Target: type II CAAX prenyl endopeptidase Rce1 family protein from Lysinibacillus.

Target sequence: MELPPSEFFGVTLYGNWKMLTIFIPLHLFAMLSEEIMWRGFFLPIQQEIFGNWAWVVNGLLWAWVIHACLKWHFINMLPSMLIAPWIAQFTNSTWASFATHAIGNSLLWILLLAGVIKKAKPKNINII

Starting minibinder: MKELFKDLKLFFYLFFKMFKRYIKYRKNKHGHHSFYDPGEFILDFVLLYYIFFKIIKRLFQDN

All structures and binding effects described here were computed, not measured.

## Step 1: Positions 4 and 18

Summary for Leu4→Trp and Met18→Asn, both in binder helix 1: a predicted neutral change. Trp4 rested against target Ile22, which the leucine had only grazed. The shorter, polar Asn18 gave up methionine's contacts with target Ser33, Ile36 and Met37. A gain and a loss may have offset each other, and the starting design remained the baseline.

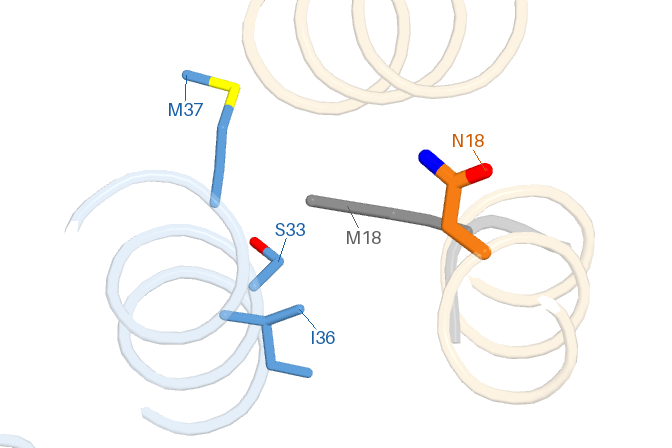
Met18→Asn beside target Ser33, Ile36 and Met37, with the old side chain gray, the new one orange and target residues blue. In every panel, a dashed line is a polar contact in that particular model; only those that persist from model to model count as bonds in the text.

## Step 2: Positions 11 and 60

Phe11→Leu in helix 1 and Phe60→Met in helix 2 were predicted to make the binder less potent than the baseline. Binder Phe11 had lain against target Leu26, Phe29 and Ala30, and Phe60 against target Phe8, Phe9, Val11 and Met19. With both rings gone, the binder could not be placed reliably, so there were no new contacts to explain the result. The pair was dropped.

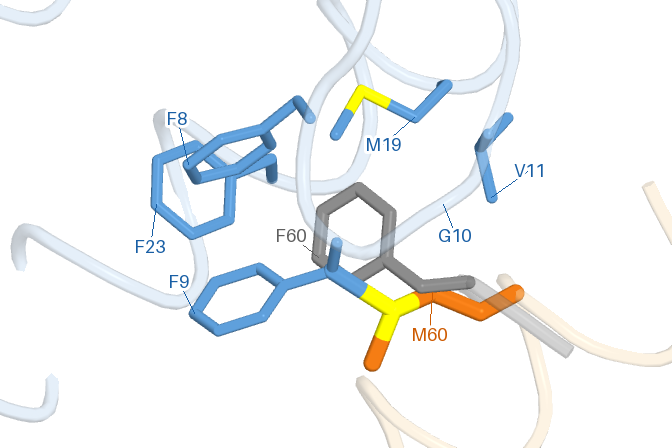
Phe60→Met with target Phe8, Phe9, Val11 and Met19.

## Step 3: Positions 22 and 25

Predicted affinity for Tyr22→Trp and Tyr25→Phe, both in helix 1, improved over the baseline. Trp22 kept tyrosine's contacts with target Ile36 and Gly40, reached Thr94 and Trp95, and hydrogen-bonded to the Gly40 backbone. Binder Phe25 stayed on target Phe41 and added Pro44 and Ile45. The broad indole, with its NH donor, and the less polar phenyl ring plausibly fitted this largely hydrophobic patch better. Both substitutions were carried forward.

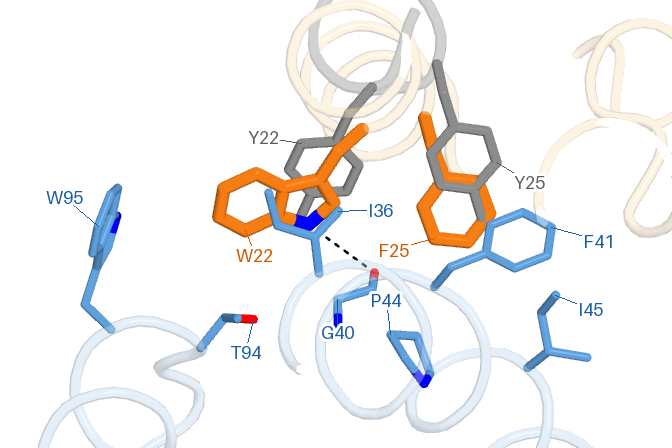
Tyr22→Trp and Tyr25→Phe with target Ile36, Gly40, Phe41, Pro44, Ile45, Thr94 and Trp95.

## Step 4: Positions 48 and 63

Summary for Leu48→Ile in helix 2 and Asn63→Gln at the binder's C-terminus: a predicted improvement. Ile48 retained target Ser33 but lost Ala30, and Gln63 had no consistent partner where asparagine had brushed target Lys18. Elsewhere, binder Met18 met target Ile36 and Met37, while binder Phe25 lost Pro44 and Ile45. These shifts did not clearly explain the gain. Both substitutions joined the baseline.

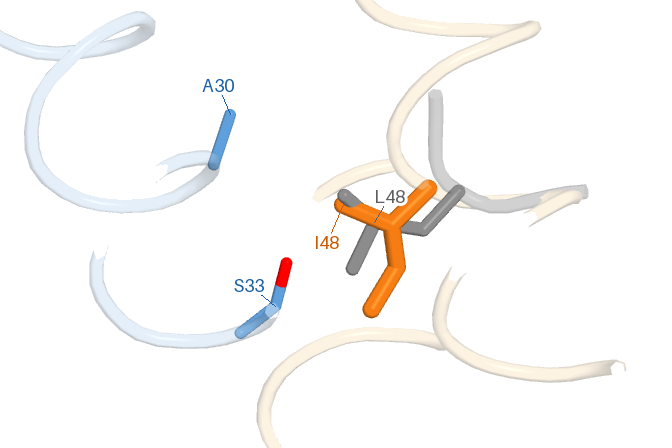
Leu48→Ile with target Ala30 and Ser33.

## Step 5: Positions 36 and 41

Tyr36→Lys and Phe41→Tyr, both in helix 2, were expected to leave the binder less potent. Binder Tyr36 had only skimmed target Phe41, and the lysine made no lasting contact. Binder Tyr41 met target Ile36 and Phe41 just as phenylalanine had. So small a change in contacts offered little explanation, and neither substitution was kept.

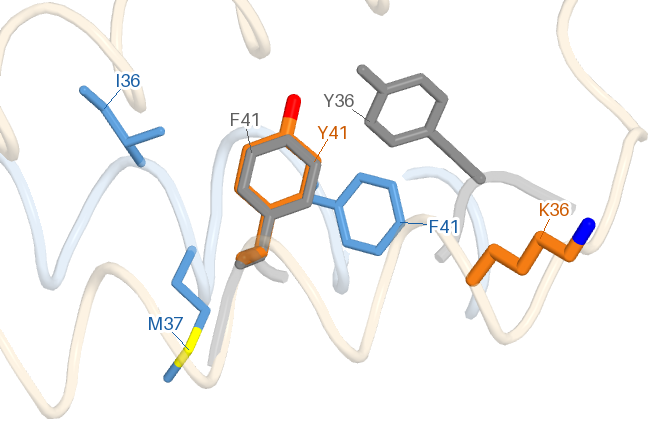
Phe41→Tyr and Tyr36→Lys with target Ile36, Met37 and Phe41.

## Step 6: Positions 11 and 41

Computed affinity for Phe11→Tyr in helix 1 and Phe41→Tyr in helix 2 showed no real departure from the baseline. Tyr11 kept its ring against target Leu26 and Phe29 and formed hydrogen bonds to the backbone of Leu26 and Ala30. Binder Tyr41 again preserved its contacts. The new bonds may only have repaid the cost of taking a hydroxyl out of water. The baseline stood.

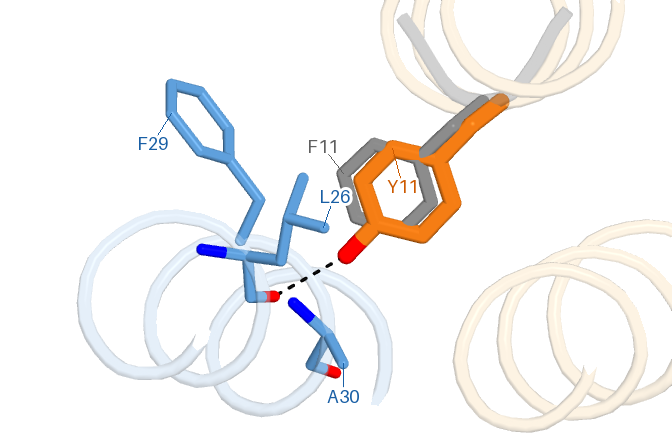
Phe11→Tyr with target Leu26, Phe29 and Ala30.

## Step 7: Positions 41 and 52

Summary for Phe41→Tyr and Phe52→Tyr, both in helix 2: a predicted setback. Tyr52 held target Leu26, His27 and Ala30 but lost Phe23, and binder Tyr41 lost target Ile36. Since Tyr41 had been tolerated in step 6, the likelier cause was the hydroxyl at position 52, which gained no hydrogen bond to the target in mostly nonpolar surroundings. Both were discarded.

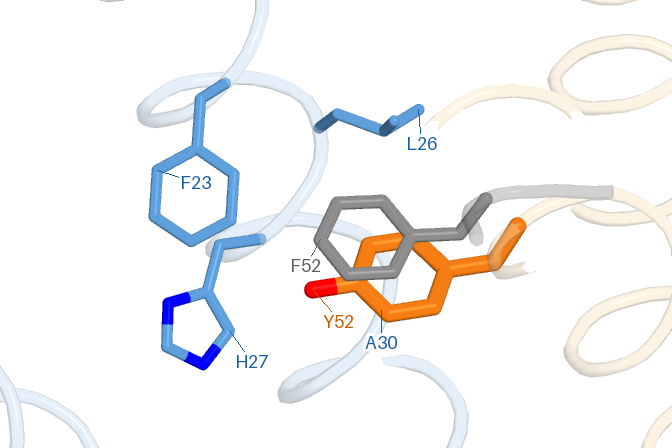
Phe52→Tyr with target Phe23, Leu26, His27 and Ala30.

## Step 8: Positions 25 and 56

Phe25→Tyr in helix 1 and Ile56→Lys in helix 2 were modelled as leaving the binder about equally potent. Binder Tyr25 still lay against target Phe41, suggesting that the Tyr25→Phe substitution had mattered less than Trp22 in step 3. Lys56 lost target Phe9 but kept Phe23, perhaps using its hydrocarbon stem in place of isoleucine. Neither was adopted.

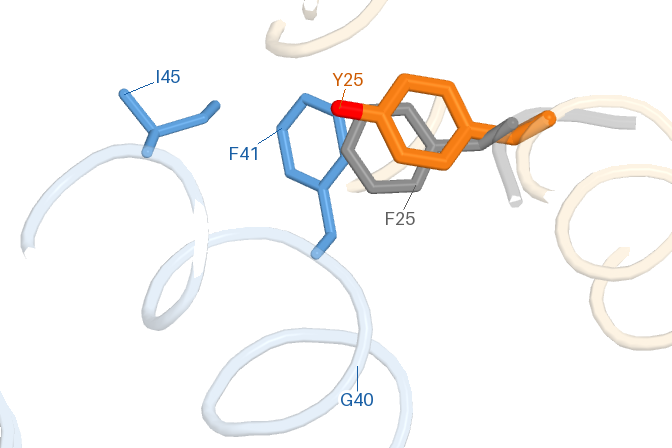
Phe25→Tyr with target Gly40, Phe41 and Ile45.

## Step 9: Positions 11 and 49

Predicted affinity for Phe11→Met in helix 1 and Tyr49→Leu in helix 2 fell far below the baseline. Met11 kept only target Leu26, losing Phe29 and Ala30. Leu49 scarcely reached target Ala30 and could not reproduce tyrosine's hydrogen bond to Glu34. Both helices thus lost a ring beside the same small alanine, which probably left that surface poorly covered. The pair was rejected.

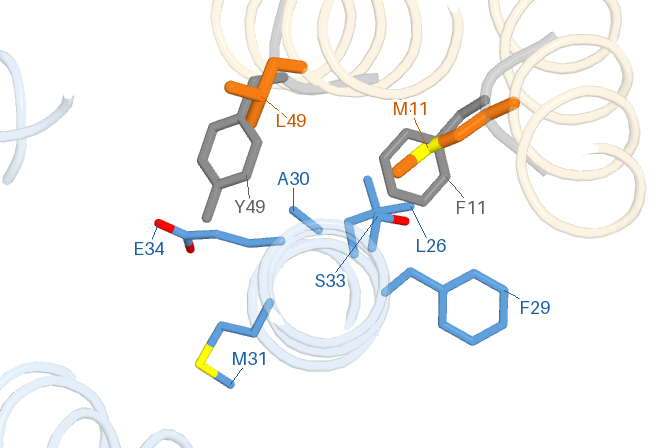
Phe11→Met and Tyr49→Leu with target Leu26, Phe29, Ala30 and Glu34.

## Step 10: Positions 8 and 49

Summary for Leu8→Ser in helix 1 and Tyr49→Phe in helix 2: a computed setback. The small, polar Ser8 lost leucine's contact with target Leu26. Phe49 sat against target Ala30 and Glu34 but had no hydroxyl to offer the carboxylate. Either the thinner hydrophobic cover or the missing hydrogen bond could have been responsible, and the baseline was retained.

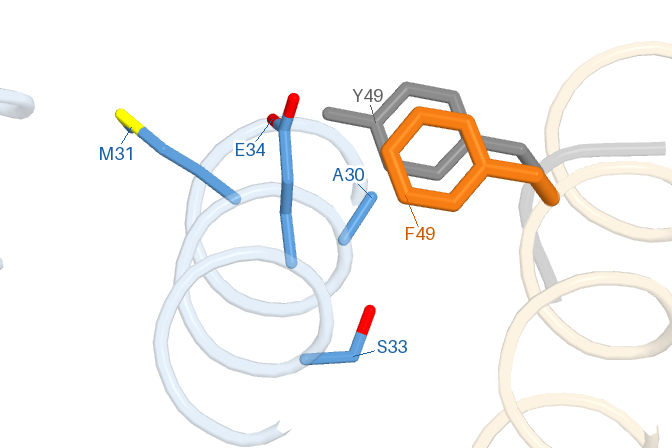
Tyr49→Phe with target Ala30, Met31, Ser33 and Glu34.

## Step 11: Positions 15 and 42

Phe15→Leu in helix 1 and Ile42→Glu in helix 2 were predicted to lower the binder's potency. Leu15 still touched target Phe29, Leu32 and Ser33, and Glu42 still touched target Met37 and Phe42. With the partners unchanged, chemistry was the more plausible cause: leucine offered less surface than a ring, and glutamate placed a charge among hydrophobic side chains. Neither was carried forward.

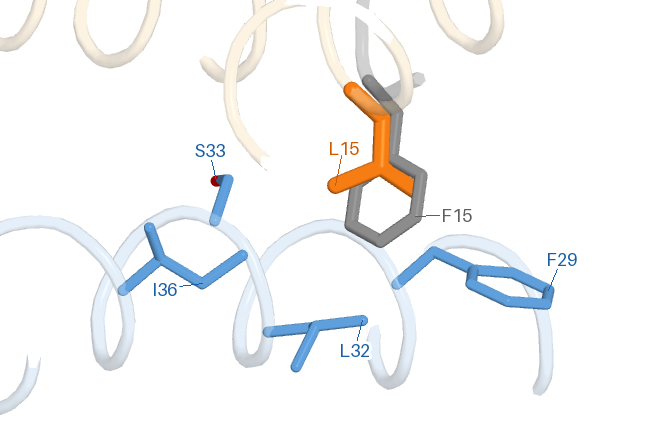
Phe15→Leu with target Phe29, Leu32, Ser33 and Ile36.

## Step 12: Positions 12 and 53

Modelled affinity for Phe12→His in helix 1 and Phe53→Met in helix 2 declined from the baseline. The more polar His12 lost target Leu26 and Phe29, and the flexible Met53 lost target Phe9. The hydrogen bond from binder Tyr49 to target Glu34 also disappeared, so the two rings may have helped seat the rest of the interface. Both substitutions were set aside.

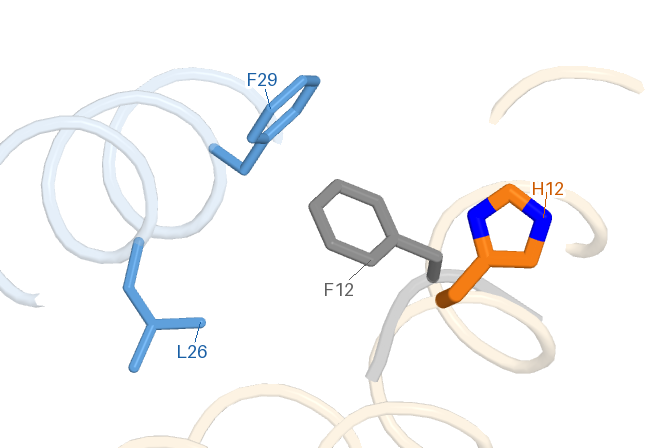
Phe12→His with target Leu26 and Phe29.

## Step 13: Positions 11 and 56

Summary for Phe11→Arg in helix 1 and Ile56→Val in helix 2: a large predicted setback. No dependable binding arrangement emerged. Arginine brought a charge to the position that had covered target Leu26, Phe29 and Ala30, while valine shortened the side chain that had met target Phe9 and Phe23. Position 56 had accepted lysine earlier, which made Arg11 the stronger suspect. The baseline was unchanged.

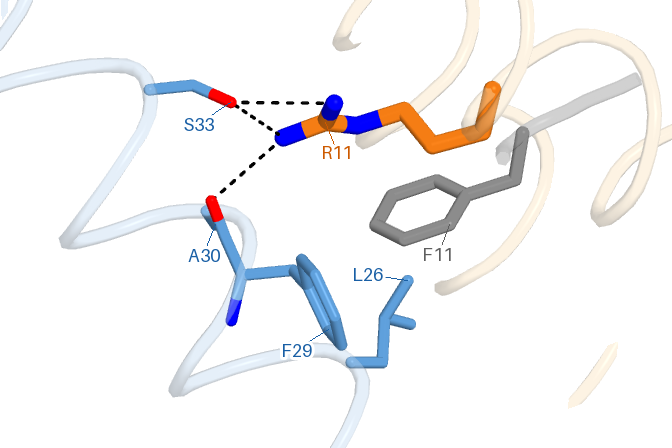
Phe11→Arg with target Leu26, Phe29, Ala30 and Ser33.

## Step 14: Positions 52 and 53

Phe52→Ile and Phe53→Met, neighbors in helix 2, were expected to make the binder far less potent. The modelled complex was too uncertain to read contacts from. Binder Phe52 had spanned target Phe23, Leu26, His27 and Ala30, and Phe53 had touched target Phe9. A short, branched isoleucine probably could not cover as much, though Met53 may have shared in the loss. Neither was kept.

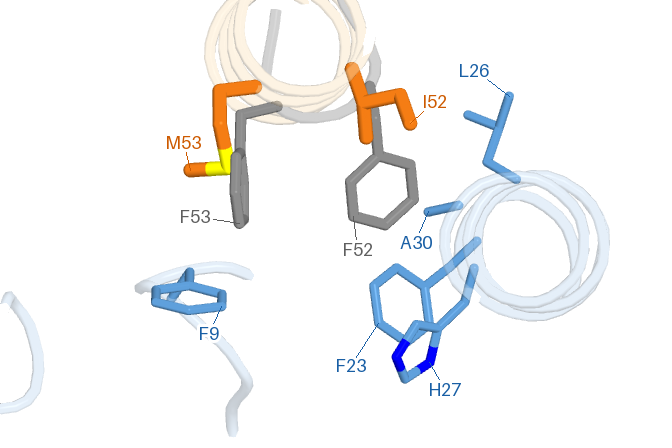
Phe52→Ile and Phe53→Met with target Phe9, Phe23, Leu26, His27 and Ala30.

## Step 15: Positions 25 and 60

Predicted affinity for Phe25→Asn in helix 1 and Phe60→Trp in helix 2 dropped below the baseline. Asn25 lost target Phe41, and nearby binder Trp22 lost its contact and hydrogen bond with target Gly40. Trp60 kept target Phe8, Phe9, Val11 and Met19 and added a hydrogen bond to the Phe9 backbone. The losses around position 25 may have outweighed that gain, or the larger ring may have brought no benefit. The pair was dropped.

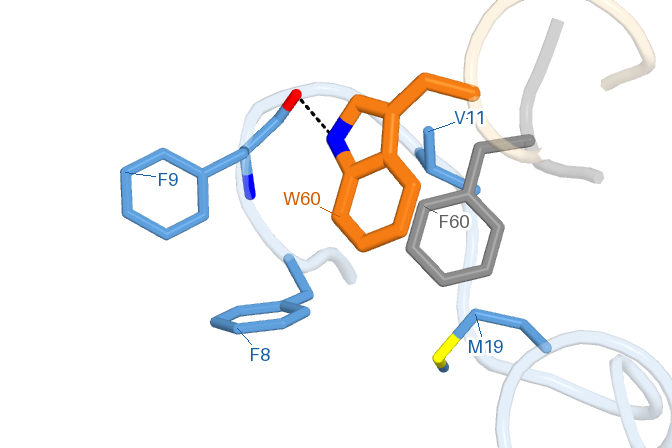
Phe60→Trp with target Phe8, Phe9, Val11 and Met19.

## Step 16: Positions 25 and 41

Summary for Phe25→Leu in helix 1 and Phe41→Tyr in helix 2: a neutral change in predicted binding. Leu25 only brushed target Gly40 and Phe41, while binder Tyr41 kept target Ile36 and Phe41. Binder Trp22 again lost its hydrogen bond, so that bond alone was unlikely to explain step 15. Position 25 seemed to need some nonpolar bulk but not necessarily a ring. The baseline stayed in place.

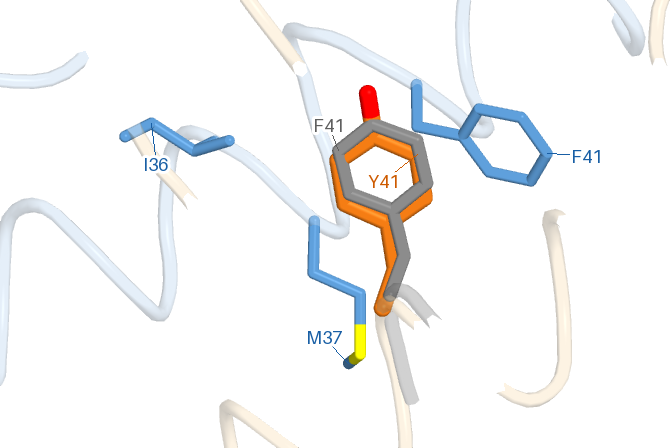
Phe41→Tyr with target Ile36, Met37 and Phe41.

## Step 17: Positions 42 and 60

Ile42→Phe and Phe60→Lys, both in helix 2, were predicted to make the binder far more potent. Binder Phe42 kept target Met37 but lost target Phe42. Lys60 exchanged target Phe8, Phe9, Val11 and Met19 for Gly10. Elsewhere, binder Phe15, Asp37 and Phe45 picked up target Ile36, Phe41 and Ile66, respectively.

The direct contacts did not account for so large a gain. A ring may have suited the methionine, or lysine beside the target's loop may have let the helices settle differently. Both substitutions entered the baseline, with their separate contributions unresolved.

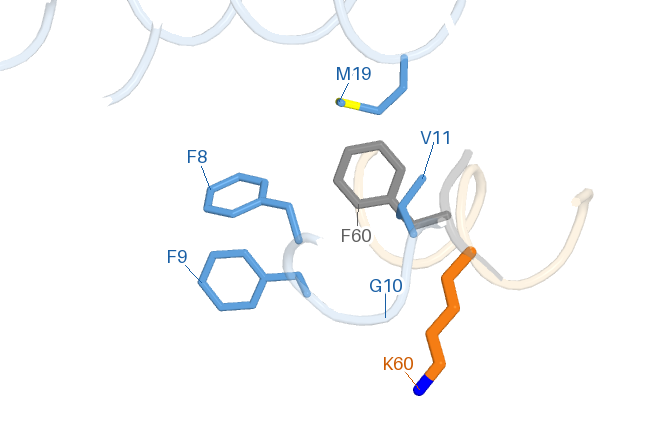
Phe60→Lys with target Phe8, Phe9, Gly10, Val11 and Met19.

## Step 18: Positions 8 and 38

Computed affinity for Leu8→Ile in helix 1 and Pro38→Thr in helix 2 hardly departed from the baseline. Ile8 only grazed target Ile22 and Leu26, where leucine had rested firmly on Leu26. Thr38 kept proline's contact with target Phe41 and added Phe42. These modest changes at opposite ends of the interface may have balanced, and neither was adopted.

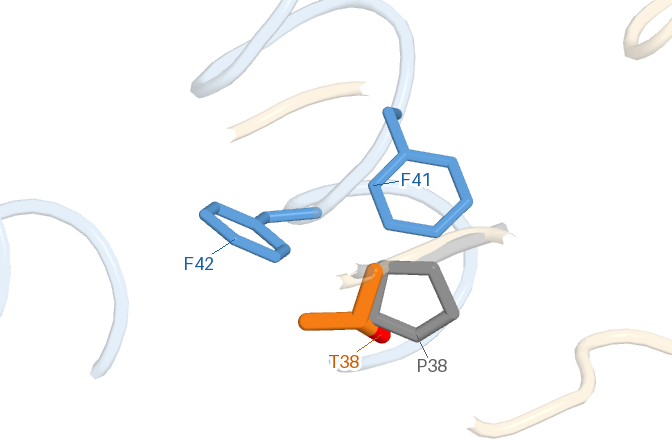
Pro38→Thr with target Phe41 and Phe42.

## Final design

The best design was the baseline from step 17, carrying Tyr22→Trp, Tyr25→Phe, Ile42→Phe, Leu48→Ile, Phe60→Lys and Asn63→Gln. It was predicted to bind far better than the starting design, with a confidently modelled interface.

Final sequence: MKELFKDLKLFFYLFFKMFKRWIKFRKNKHGHHSFYDPGEFFLDFVLIYYIFFKIIKRLKQDQ

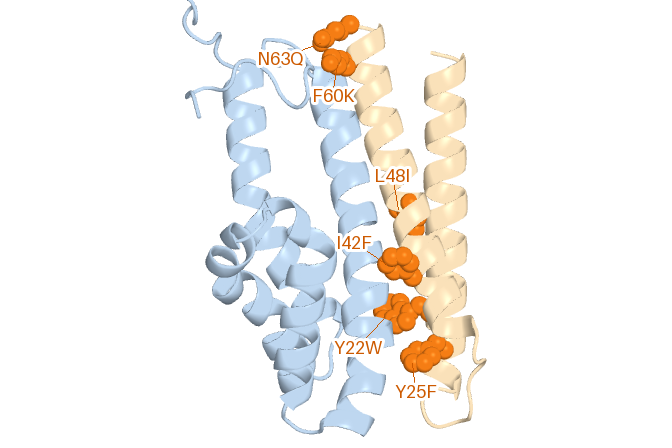
The final complex, with the target pale blue, the binder pale orange and side chains that differ from the start as orange spheres.

## What the target wants

The predictions favored two helices presenting aromatic side chains to the target's mostly hydrophobic stretch from Phe23 to Phe42. Binder positions 11, 49 and 52 appeared to carry the center, around target Leu26 and Ala30. The favored residues were phenylalanine or tyrosine at 11, phenylalanine at 52, and tyrosine at 49 to hydrogen-bond with target Glu34. Binder Phe12, Phe15 and Phe53 flanked this core.

At one end, the predictions favored binder Trp22 against target Ile36, Gly40, Thr94 and Trp95, an aromatic residue or leucine at 25, and Phe42 against target Met37. At the other, polar residues suited the final model: binder Lys60 met target Gly10, and Gln63 hydrogen-bonded to the backbone of target Gly10 and Thr12.

The predictions argued against non-aromatic residues at binder positions 11, 49 and 52, added polarity at 12 or 52, small polar residues at 8 or 25, and glutamate at 42. Extra hydrogen bonds did not by themselves improve predicted binding. Because every substitution was tested in a pair, each single-position preference remained an inference.